# Fitting an antibody to a chemoreceptor zinc-binding domain

A phenylalanine juts from a helix of this target, a chemoreceptor zinc-binding domain-containing protein from Rhodospirillales. Both chains of the starting antibody Fv met at its ring.

Target: MIDISKARLVHLRWLLQLEKKIRHESAPALESCRTCELGKWIYSEALEKYSAYPEISFLEKRHRHFHETADILVKLFSERNFVEAEVALDELKRDSQDLIFMLTMFEYRYTGFNETS

Starting antibody: VH: EVQLVQSGAEVKKPGASVKVSCKASGYTFTRNNMHWVRQAPGQGLEWIGGIIPREGIAKYRQKFQGRVTMTADTSTSTVYMELSSLRSEDTAVYYCARIQIHRTEKAVSDYFDVWGQGTLVTVSS VL: DVQVTQSPSSLSASVGDRVTITCRSSQSNDKYEDHNFLSWYLHKPGKAPQLLIYENSKRASGVPDRFSGSGSGTDFTLTISSLQPEDFATYYCMQFVVPVVTFGQGTKVEIK

Folding the sequences together gives this model.
Amino acid sequence: MIDISKARLVHLRWLLQLEKKIRHESAPALESCRTCELGKWIYSEALEKYSAYPEISFLEKRHRHFHETADILVKLFSERNFVEAEVALDELKRDSQDLIFMLTMFEYRYTGFNETS
Amino acid sequence: EVQLVQSGAEVKKPGASVKVSCKASGYTFTRNNMHWVRQAPGQGLEWIGGIIPREGIAKYRQKFQGRVTMTADTSTSTVYMELSSLRSEDTAVYYCARIQIHRTEKAVSDYFDVWGQGTLVTVSS
Amino acid sequence: DVQVTQSPSSLSASVGDRVTITCRSSQSNDKYEDHNFLSWYLHKPGKAPQLLIYENSKRASGVPDRFSGSGSGTDFTLTISSLQPEDFATYYCMQFVVPVVTFGQGTKVEIK
Repeated sequence: MIDISKARLVHLRWLLQLEKKIRHESAPALESCRTCELGKWIYSEALEKYSAYPEISFLEKRHRHFHETADILVKLFSERNFVEAEVALDELKRDSQDLIFMLTMFEYRYTGFNETS
Repeated sequence: EVQLVQSGAEVKKPGASVKVSCKASGYTFTRNNMHWVRQAPGQGLEWIGGIIPREGIAKYRQKFQGRVTMTADTSTSTVYMELSSLRSEDTAVYYCARIQIHRTEKAVSDYFDVWGQGTLVTVSS
Repeated sequence: DVQVTQSPSSLSASVGDRVTITCRSSQSNDKYEDHNFLSWYLHKPGKAPQLLIYENSKRASGVPDRFSGSGSGTDFTLTISSLQPEDFATYYCMQFVVPVVTFGQGTKVEIK
């Protein structure tokens, strides 16, 4: 089972480091949506285990889109298309916020973290 | 007993900001999420957004994105909603509501089981 | 985005009448039919909304048994079997498809 609190922190650090690296003209090697820690869990376990719950499908889609946007950002920056790169960075930040919220809601809904009366 | 007690009525001018509080008691504050819903005169219920108090992470309805900020203070078991750049159409009663989750082996249901008493915000010249 | 369409928008009824209110969700994916849960709320002017029904058909604590909910998939119904004077109010359905909450437009039940 993935540690969702840790996955959120790793994701946030990854985004901050990506922004820093592209602004210093460093082109980081990006993991695919299947090979990062969250991706490994989604595709090896979560999609099957939680297949009855639509939010796992939404989570996979949002996570895949996040990685696709990151790839586009790196490409645009390498081509010195900074106007479109800034647009892609803003989209990546929005995708990150949605992803973190979905991960946290997943924890609340499926780990028994909340209380019932 | 679970209770949500909101701050009092506010009168604001267009362009100002308002910050409404919702103090929770009777349950473990960090184990449930809190949402804000409003009703303008003659209108239905409108969802504004929700906050996860344990993480301080919020999601807002798109039309409020950029104008609303939700925060939580776990030491006082209080959530806040701040709405900026107020317009006359923001005149409404604002409610906080606790979302409750009912789980079975194969299903999860979310619903608002406890509501605050409401806070009237009036935006007028 | 999921849309929830509630009907009728208003109705007039007498004490003792049977009242039926419907909500239809725009979500049409049968794969998630068992996860299209809907809840119903009662709202009177000057009062906070009150939970009536959760999980399509379960009554909240303290809610009279004249209130019942039914439905699944995309079509859901709230029924009041014998309307009482305290039941004149506006009724809302709500669907939560993470992370978004969607309310129906409301049904105002008025005295005839």

Every structure here was predicted, and every binding verdict was computed from those structures rather than measured. Numbering runs sequentially along each chain, not by an antibody scheme. Each candidate was built on the best design so far, called the baseline.

## Heavy-chain T28M and R103V

Heavy-chain T28 had no steady contact, while R103 hydrogen-bonded to the target's Y108 backbone and rested against its G112. The model estimated that these substitutions diminished binding. The candidate could not be placed reliably, so blaming the lost arginine contacts is only a guess.

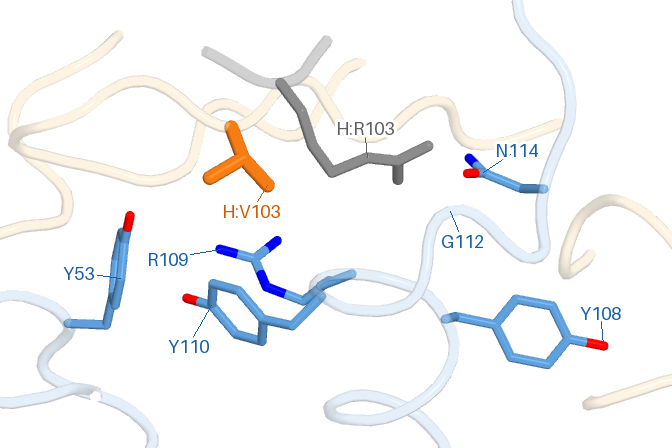
Heavy-chain R103V, overlaid on the baseline pose near target Y108 and G112, with the old side chain gray, the new one orange and target residues blue. Only one of the repeated predictions is pictured each time, with dashes for its possible hydrogen bonds; some don't hold up in repeat predictions, and the text doesn't count them.

## Heavy-chain I52F and light-chain L38I

Heavy-chain I52, in CDR-H2, sat against target F101, T104, M105 and Y108; light-chain L38 had no steady contact. Predicted binding was better, and this became the baseline. The phenylalanine kept the same neighbors, perhaps covering this largely hydrophobic patch more fully. Nearby, heavy-chain E55 gained a hydrogen bond to target Y108, while heavy-chain R54 lost its salt bridge to target E107.

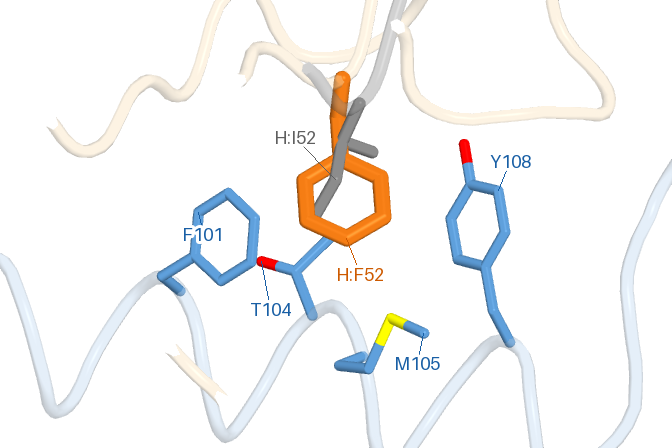
Heavy-chain I52F among target F101, T104, M105 and Y108.

## Heavy-chain R31N, R54H and K106Q

Heavy-chain R31 leaned on target E115, while R54 and K106 only grazed the target. With these substitutions, engagement was likely impaired. All three replacements made only glancing contact. Shortening R31 may have mattered, but its effect was not isolated.

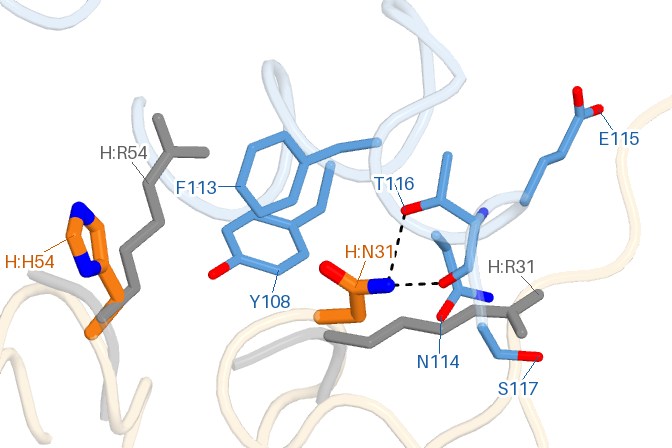
Heavy-chain R31N and R54H near target Y108, F113, N114 and E115.

## Heavy-chain N32Y

Heavy-chain N32, in CDR-H1, brushed target Y108. The prediction marked tyrosine as probably worse. The larger ring still only brushed Y108, so the contacts leave the decline unexplained.

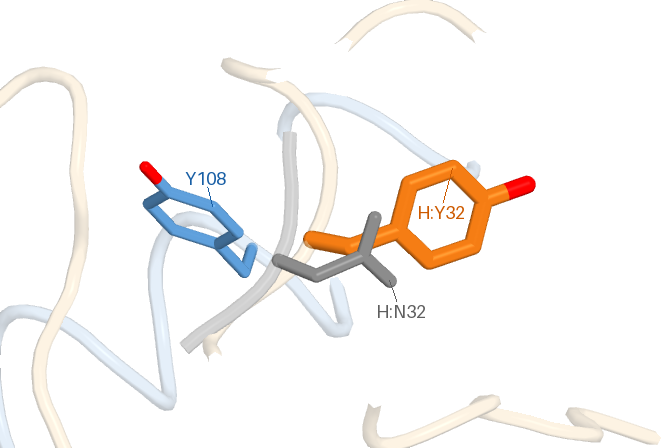
Heavy-chain N32Y beside target Y108.

## Heavy-chain I57V and T104K, light-chain P99G

Heavy-chain I57 touched target R8, I100, F101 and T104, and light-chain P99 touched target D98, F101 and M102. The heavy chain's own T104 had no steady partner. Modelled association seemed to improve, and all three substitutions were kept.

The antibody shifted: valine retained target I100 and F101, glycine skimmed F101, and lysine formed a backbone-to-backbone hydrogen bond with target R109. Heavy-chain Q65 also reached target R94 and Q97. The smaller residues may have allowed this resettling.

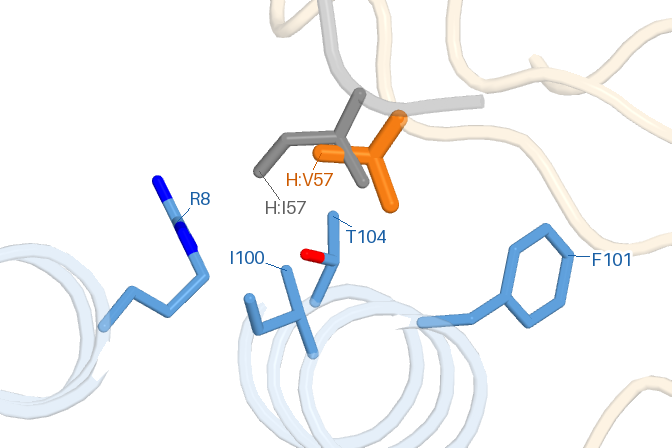
Heavy-chain I57V with target R8, I100, F101 and T104.

## Heavy-chain V57H and E105L

Heavy-chain V57 lay against target I100 and F101; heavy-chain E105 had no steady contact. The candidate roughly matched the baseline in predicted binding and was not kept. Histidine traded target F101 for R8 and a hydrogen bond to T104, while the leucine's backbone bonded to target Y53. Gains and losses may have cancelled.

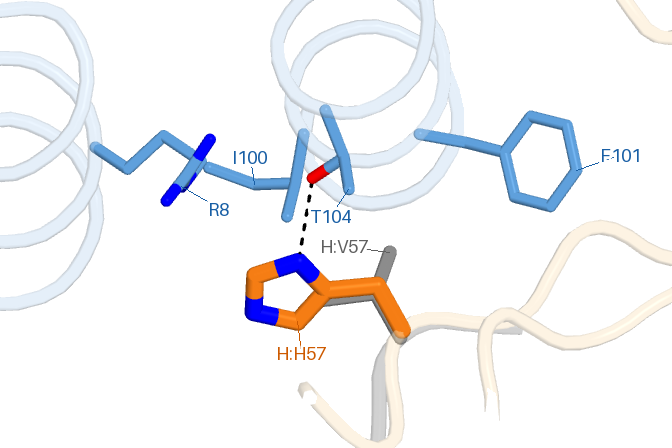
Heavy-chain V57H with target R8, I100, F101 and T104.

## Heavy-chain D110S

Heavy-chain D110, in CDR-H3, formed a salt bridge with target R109. The model estimated that serine sharply diminished binding. It hardly reached R109, the pose moved, and heavy-chain I101 lost its packing against target M105 and R109. The charge pair probably anchored the surrounding loop.

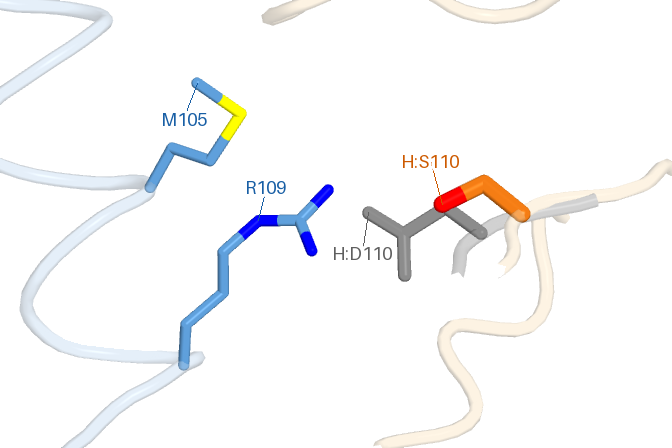
Heavy-chain D110S near target M105 and R109.

## Heavy-chain H102D and E105F, light-chain Q27W

Heavy-chain H102 grazed target R109, heavy-chain E105 lacked a steady partner, and light-chain Q27 grazed target F58. Computed binding was about equivalent, so the baseline stood. The aspartate's backbone bonded to R109 and tryptophan settled against F58, while phenylalanine found no partner. Extra contacts evidently did not guarantee a gain.

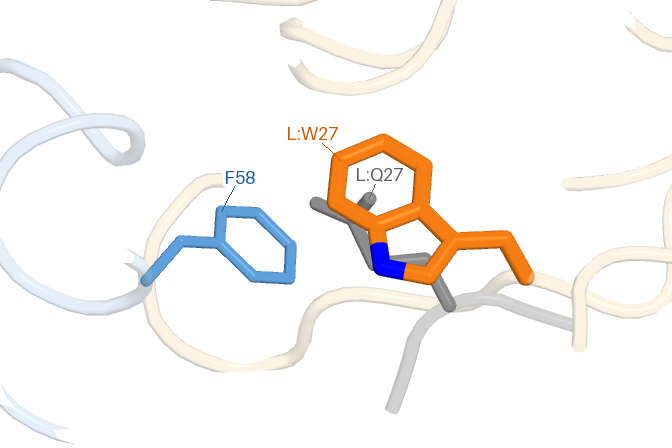
Light-chain Q27W beside target F58.

## Heavy-chain F52W, R54K and V108I

Heavy-chain F52 covered the target's F101 patch, heavy-chain R54 touched target F113, and heavy-chain V108 skimmed target Y53, E55 and R109. Engagement was predicted to be badly impaired. Tryptophan and lysine kept the old partners and isoleucine met target R109 and Y110, but heavy-chain I101 lost target M105 and R109. Added bulk may have displaced it.

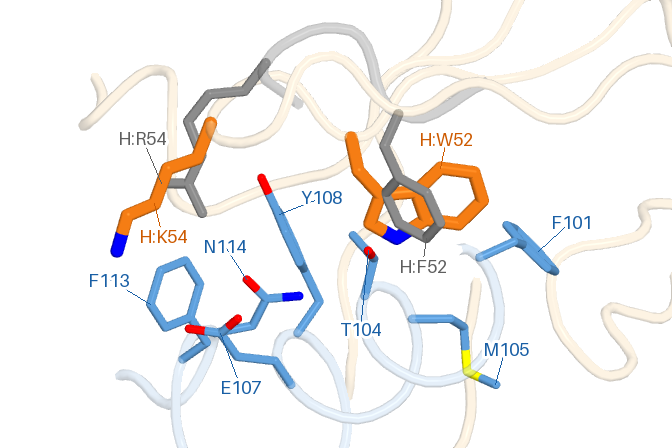
Heavy-chain F52W and R54K near target F101, M105, Y108 and F113.

## Heavy-chain F52L and R54A, light-chain F96P

Here the same heavy-chain pair changed alongside light-chain F96, which rested on target M105. The prediction pointed to a far worse binder. In a shifted pose, leucine reached only target F101 and T104, and neither alanine nor proline held a contact. Removing both aromatic rings from M105 was a plausible cause.

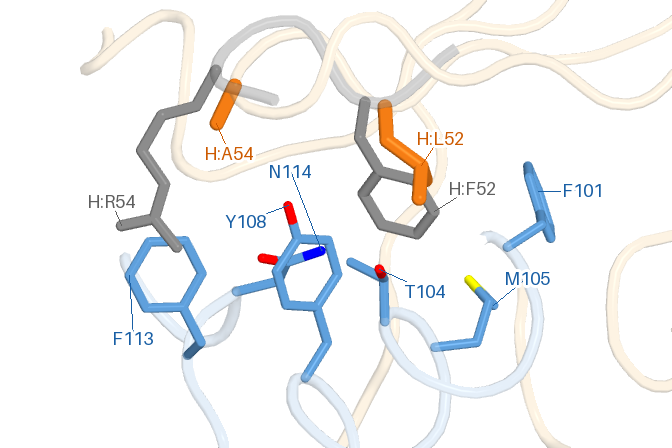
Heavy-chain F52L and R54A near target F101, T104, M105 and F113.

## Heavy-chain E105D and D110I

Heavy-chain E105 had no steady contact, whereas D110 paired with target R109. Modelled association seemed to deteriorate severely, and no trustworthy pose emerged. Isoleucine cannot form a salt bridge, so the earlier serine result makes D110I the likelier culprit.

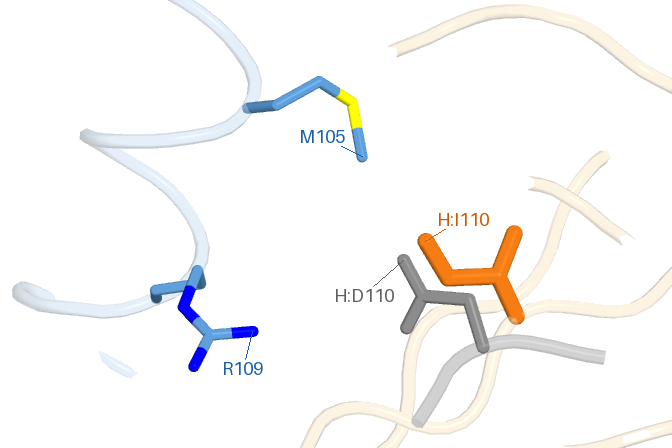
Heavy-chain D110I near target M105 and R109.

## Heavy-chain N33M

Heavy-chain N33, in CDR-H1, only just reached target F101. With methionine in place, the candidate was predicted to outperform the baseline, and replaced it. The new side chain lay against target F101 and M105. A flexible, nonpolar residue probably suited that greasy surface better than a short amide.

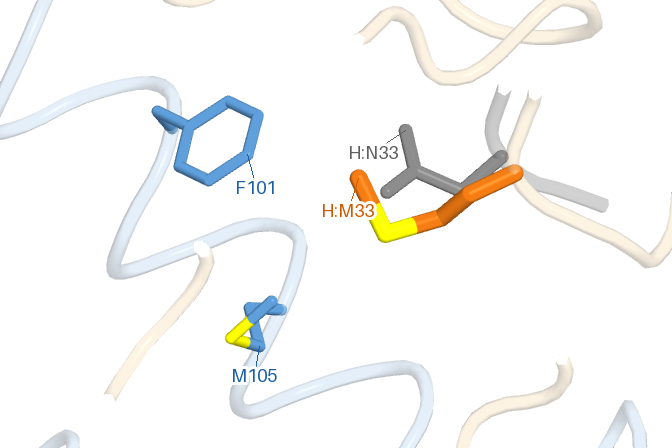
Heavy-chain N33M with target F101 and M105.

## Heavy-chain V57M and light-chain F96W

Heavy-chain V57 touched target I100 and F101, and light-chain F96 touched target M105. The model estimated that enlarging both diminished binding. Methionine exchanged target F101 for T104, tryptophan stayed on M105, and heavy-chain Q65 lost its bond to target Q97. Either replacement may have fitted less well.

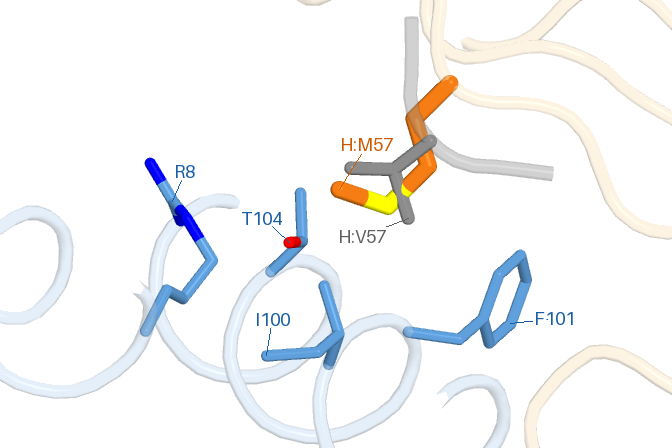
Heavy-chain V57M with target R8, I100, F101 and T104.

## Heavy-chain A58S, light-chain H35Q and V97W

Heavy-chain A58 brushed target F101, light-chain H35 had no steady contact by now, and light-chain V97 touched target F58. Predicted binding was better, and all three entered the baseline. Serine hydrogen-bonded to target Q97 through both backbone and side chain, glutamine bonded to the target's A52 backbone, and tryptophan rested on target P54. Any of these could have contributed.

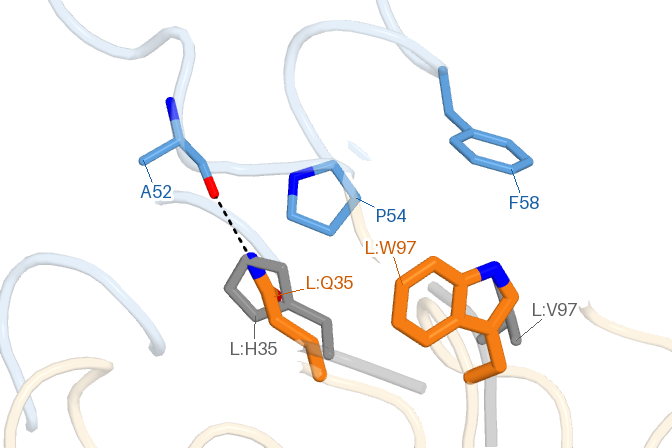
Light-chain V97W and H35Q with target A52, P54 and F58.

## Heavy-chain F52I and K59L, light-chain Y32W

Heavy-chain F52 covered the hydrophobic patch, and heavy-chain K59 touched target F101 while pairing with D98. Light-chain Y32 bonded to the target's S51 backbone and lay along its A52, Y53 and P54. Engagement was expected to be greatly impaired. Isoleucine kept the same neighbors, but leucine lost the salt bridge, and tryptophan moved toward target S57 and F58 without the hydrogen bond. Both polar losses, and the missing ring, may have counted.

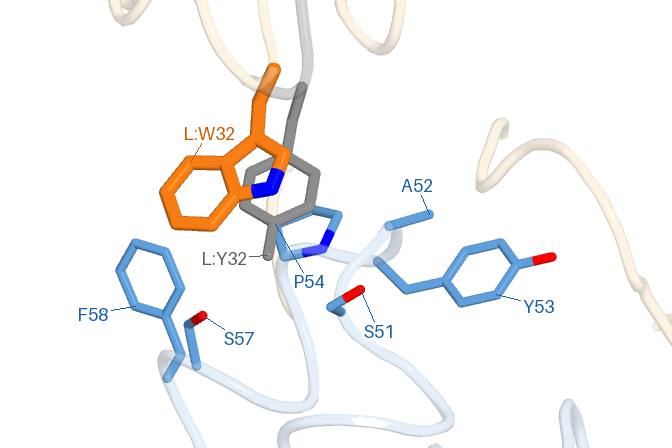
Light-chain Y32W near target S51, P54, S57 and F58.

## Heavy-chain E55H and D110T, light-chain Y32A

Heavy-chain E55 bonded to target Y108 and sat near the like-charged target E107. Heavy-chain D110 held target R109, and light-chain Y32 lined target S51 through P54. The prediction indicated a much poorer binder. Histidine hydrogen-bonded to target R8 and threonine to R109, while alanine lost contact. These bonds apparently could not offset losing the salt bridge and the tyrosine.

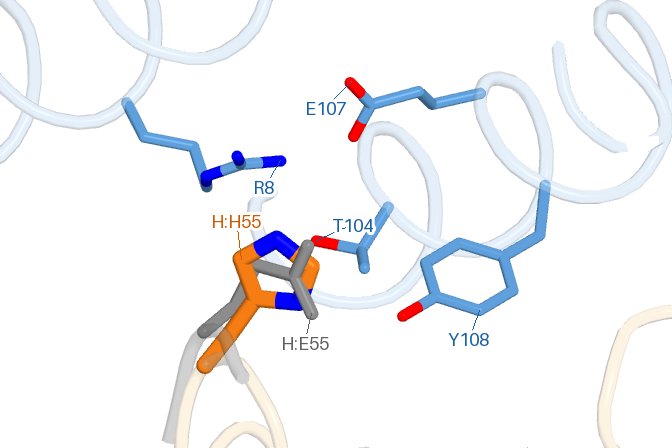
Heavy-chain E55H among target R8, T104, E107 and Y108.

## Heavy-chain R31L

Heavy-chain R31 now bonded to the target's F113 backbone and lay against its F113 and N114. With leucine, modelled association seemed to deteriorate. It merely grazed target Y108, and some CDR-H3 contacts slipped. As with asparagine earlier, the replacement probably lacked arginine's combination of reach and hydrogen bonding.

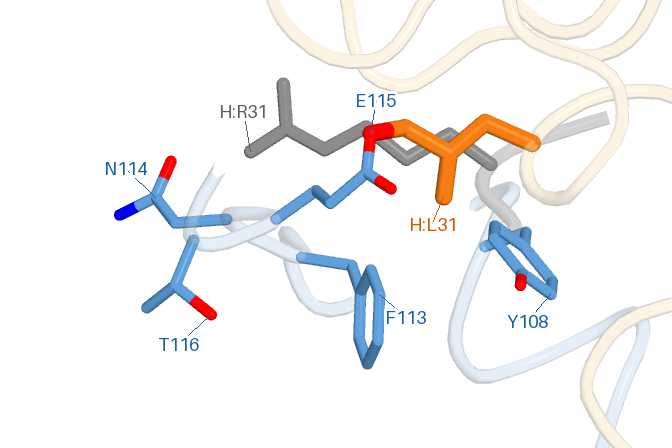
Heavy-chain R31L near target Y108, F113 and N114.

## What the target wanted

The best design combined heavy-chain N33M, I52F, I57V, A58S and T104K with light-chain H35Q, L38I, V97W and P99G. It was predicted to bind far better than the start, with a confidently modelled interface.

Final antibody: VH: EVQLVQSGAEVKKPGASVKVSCKASGYTFTRNMMHWVRQAPGQGLEWIGGIFPREGVSKYRQKFQGRVTMTADTSTSTVYMELSSLRSEDTAVYYCARIQIHRKEKAVSDYFDVWGQGTLVTVSS VL: DVQVTQSPSSLSASVGDRVTITCRSSQSNDKYEDQNFISWYLHKPGKAPQLLIYENSKRASGVPDRFSGSGSGTDFTLTISSLQPEDFATYYCMQFWVGVVTFGQGTKVEIK

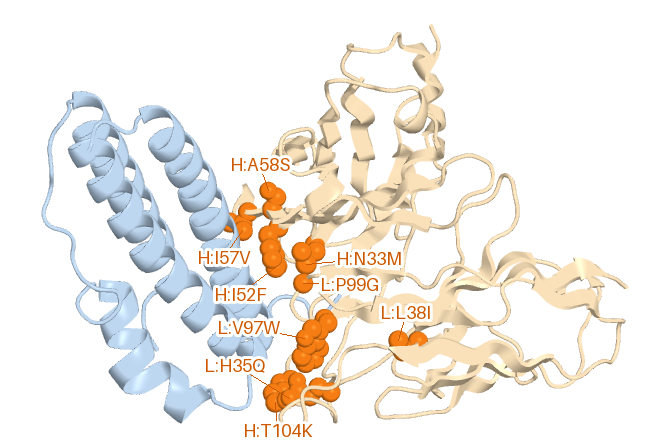
The final complex, with the target pale blue, the antibody pale orange and substituted side chains as orange spheres.

The predictions favored nonpolar cover for the target's F101, M105 and Y108 surface: phenylalanine at heavy-chain 52 and light-chain 96, methionine at heavy-chain 33, and valine at heavy-chain 57, where histidine also seemed tolerated. They strongly favored aspartate at heavy-chain 110, opposite target R109.

Around that core, they favored arginine at heavy-chain 31 for the target's F113 loop. Grouped substitutions gave less direct support to heavy-chain K59 as a charge partner, to heavy-chain S58 and light-chain Y32 and Q35 as hydrogen bonders, and to light-chain W97 against target P54. On this computed evidence, a designer should avoid removing the salt bridges to target R109 and D98, shortening heavy-chain R31, or resizing the core phenylalanines.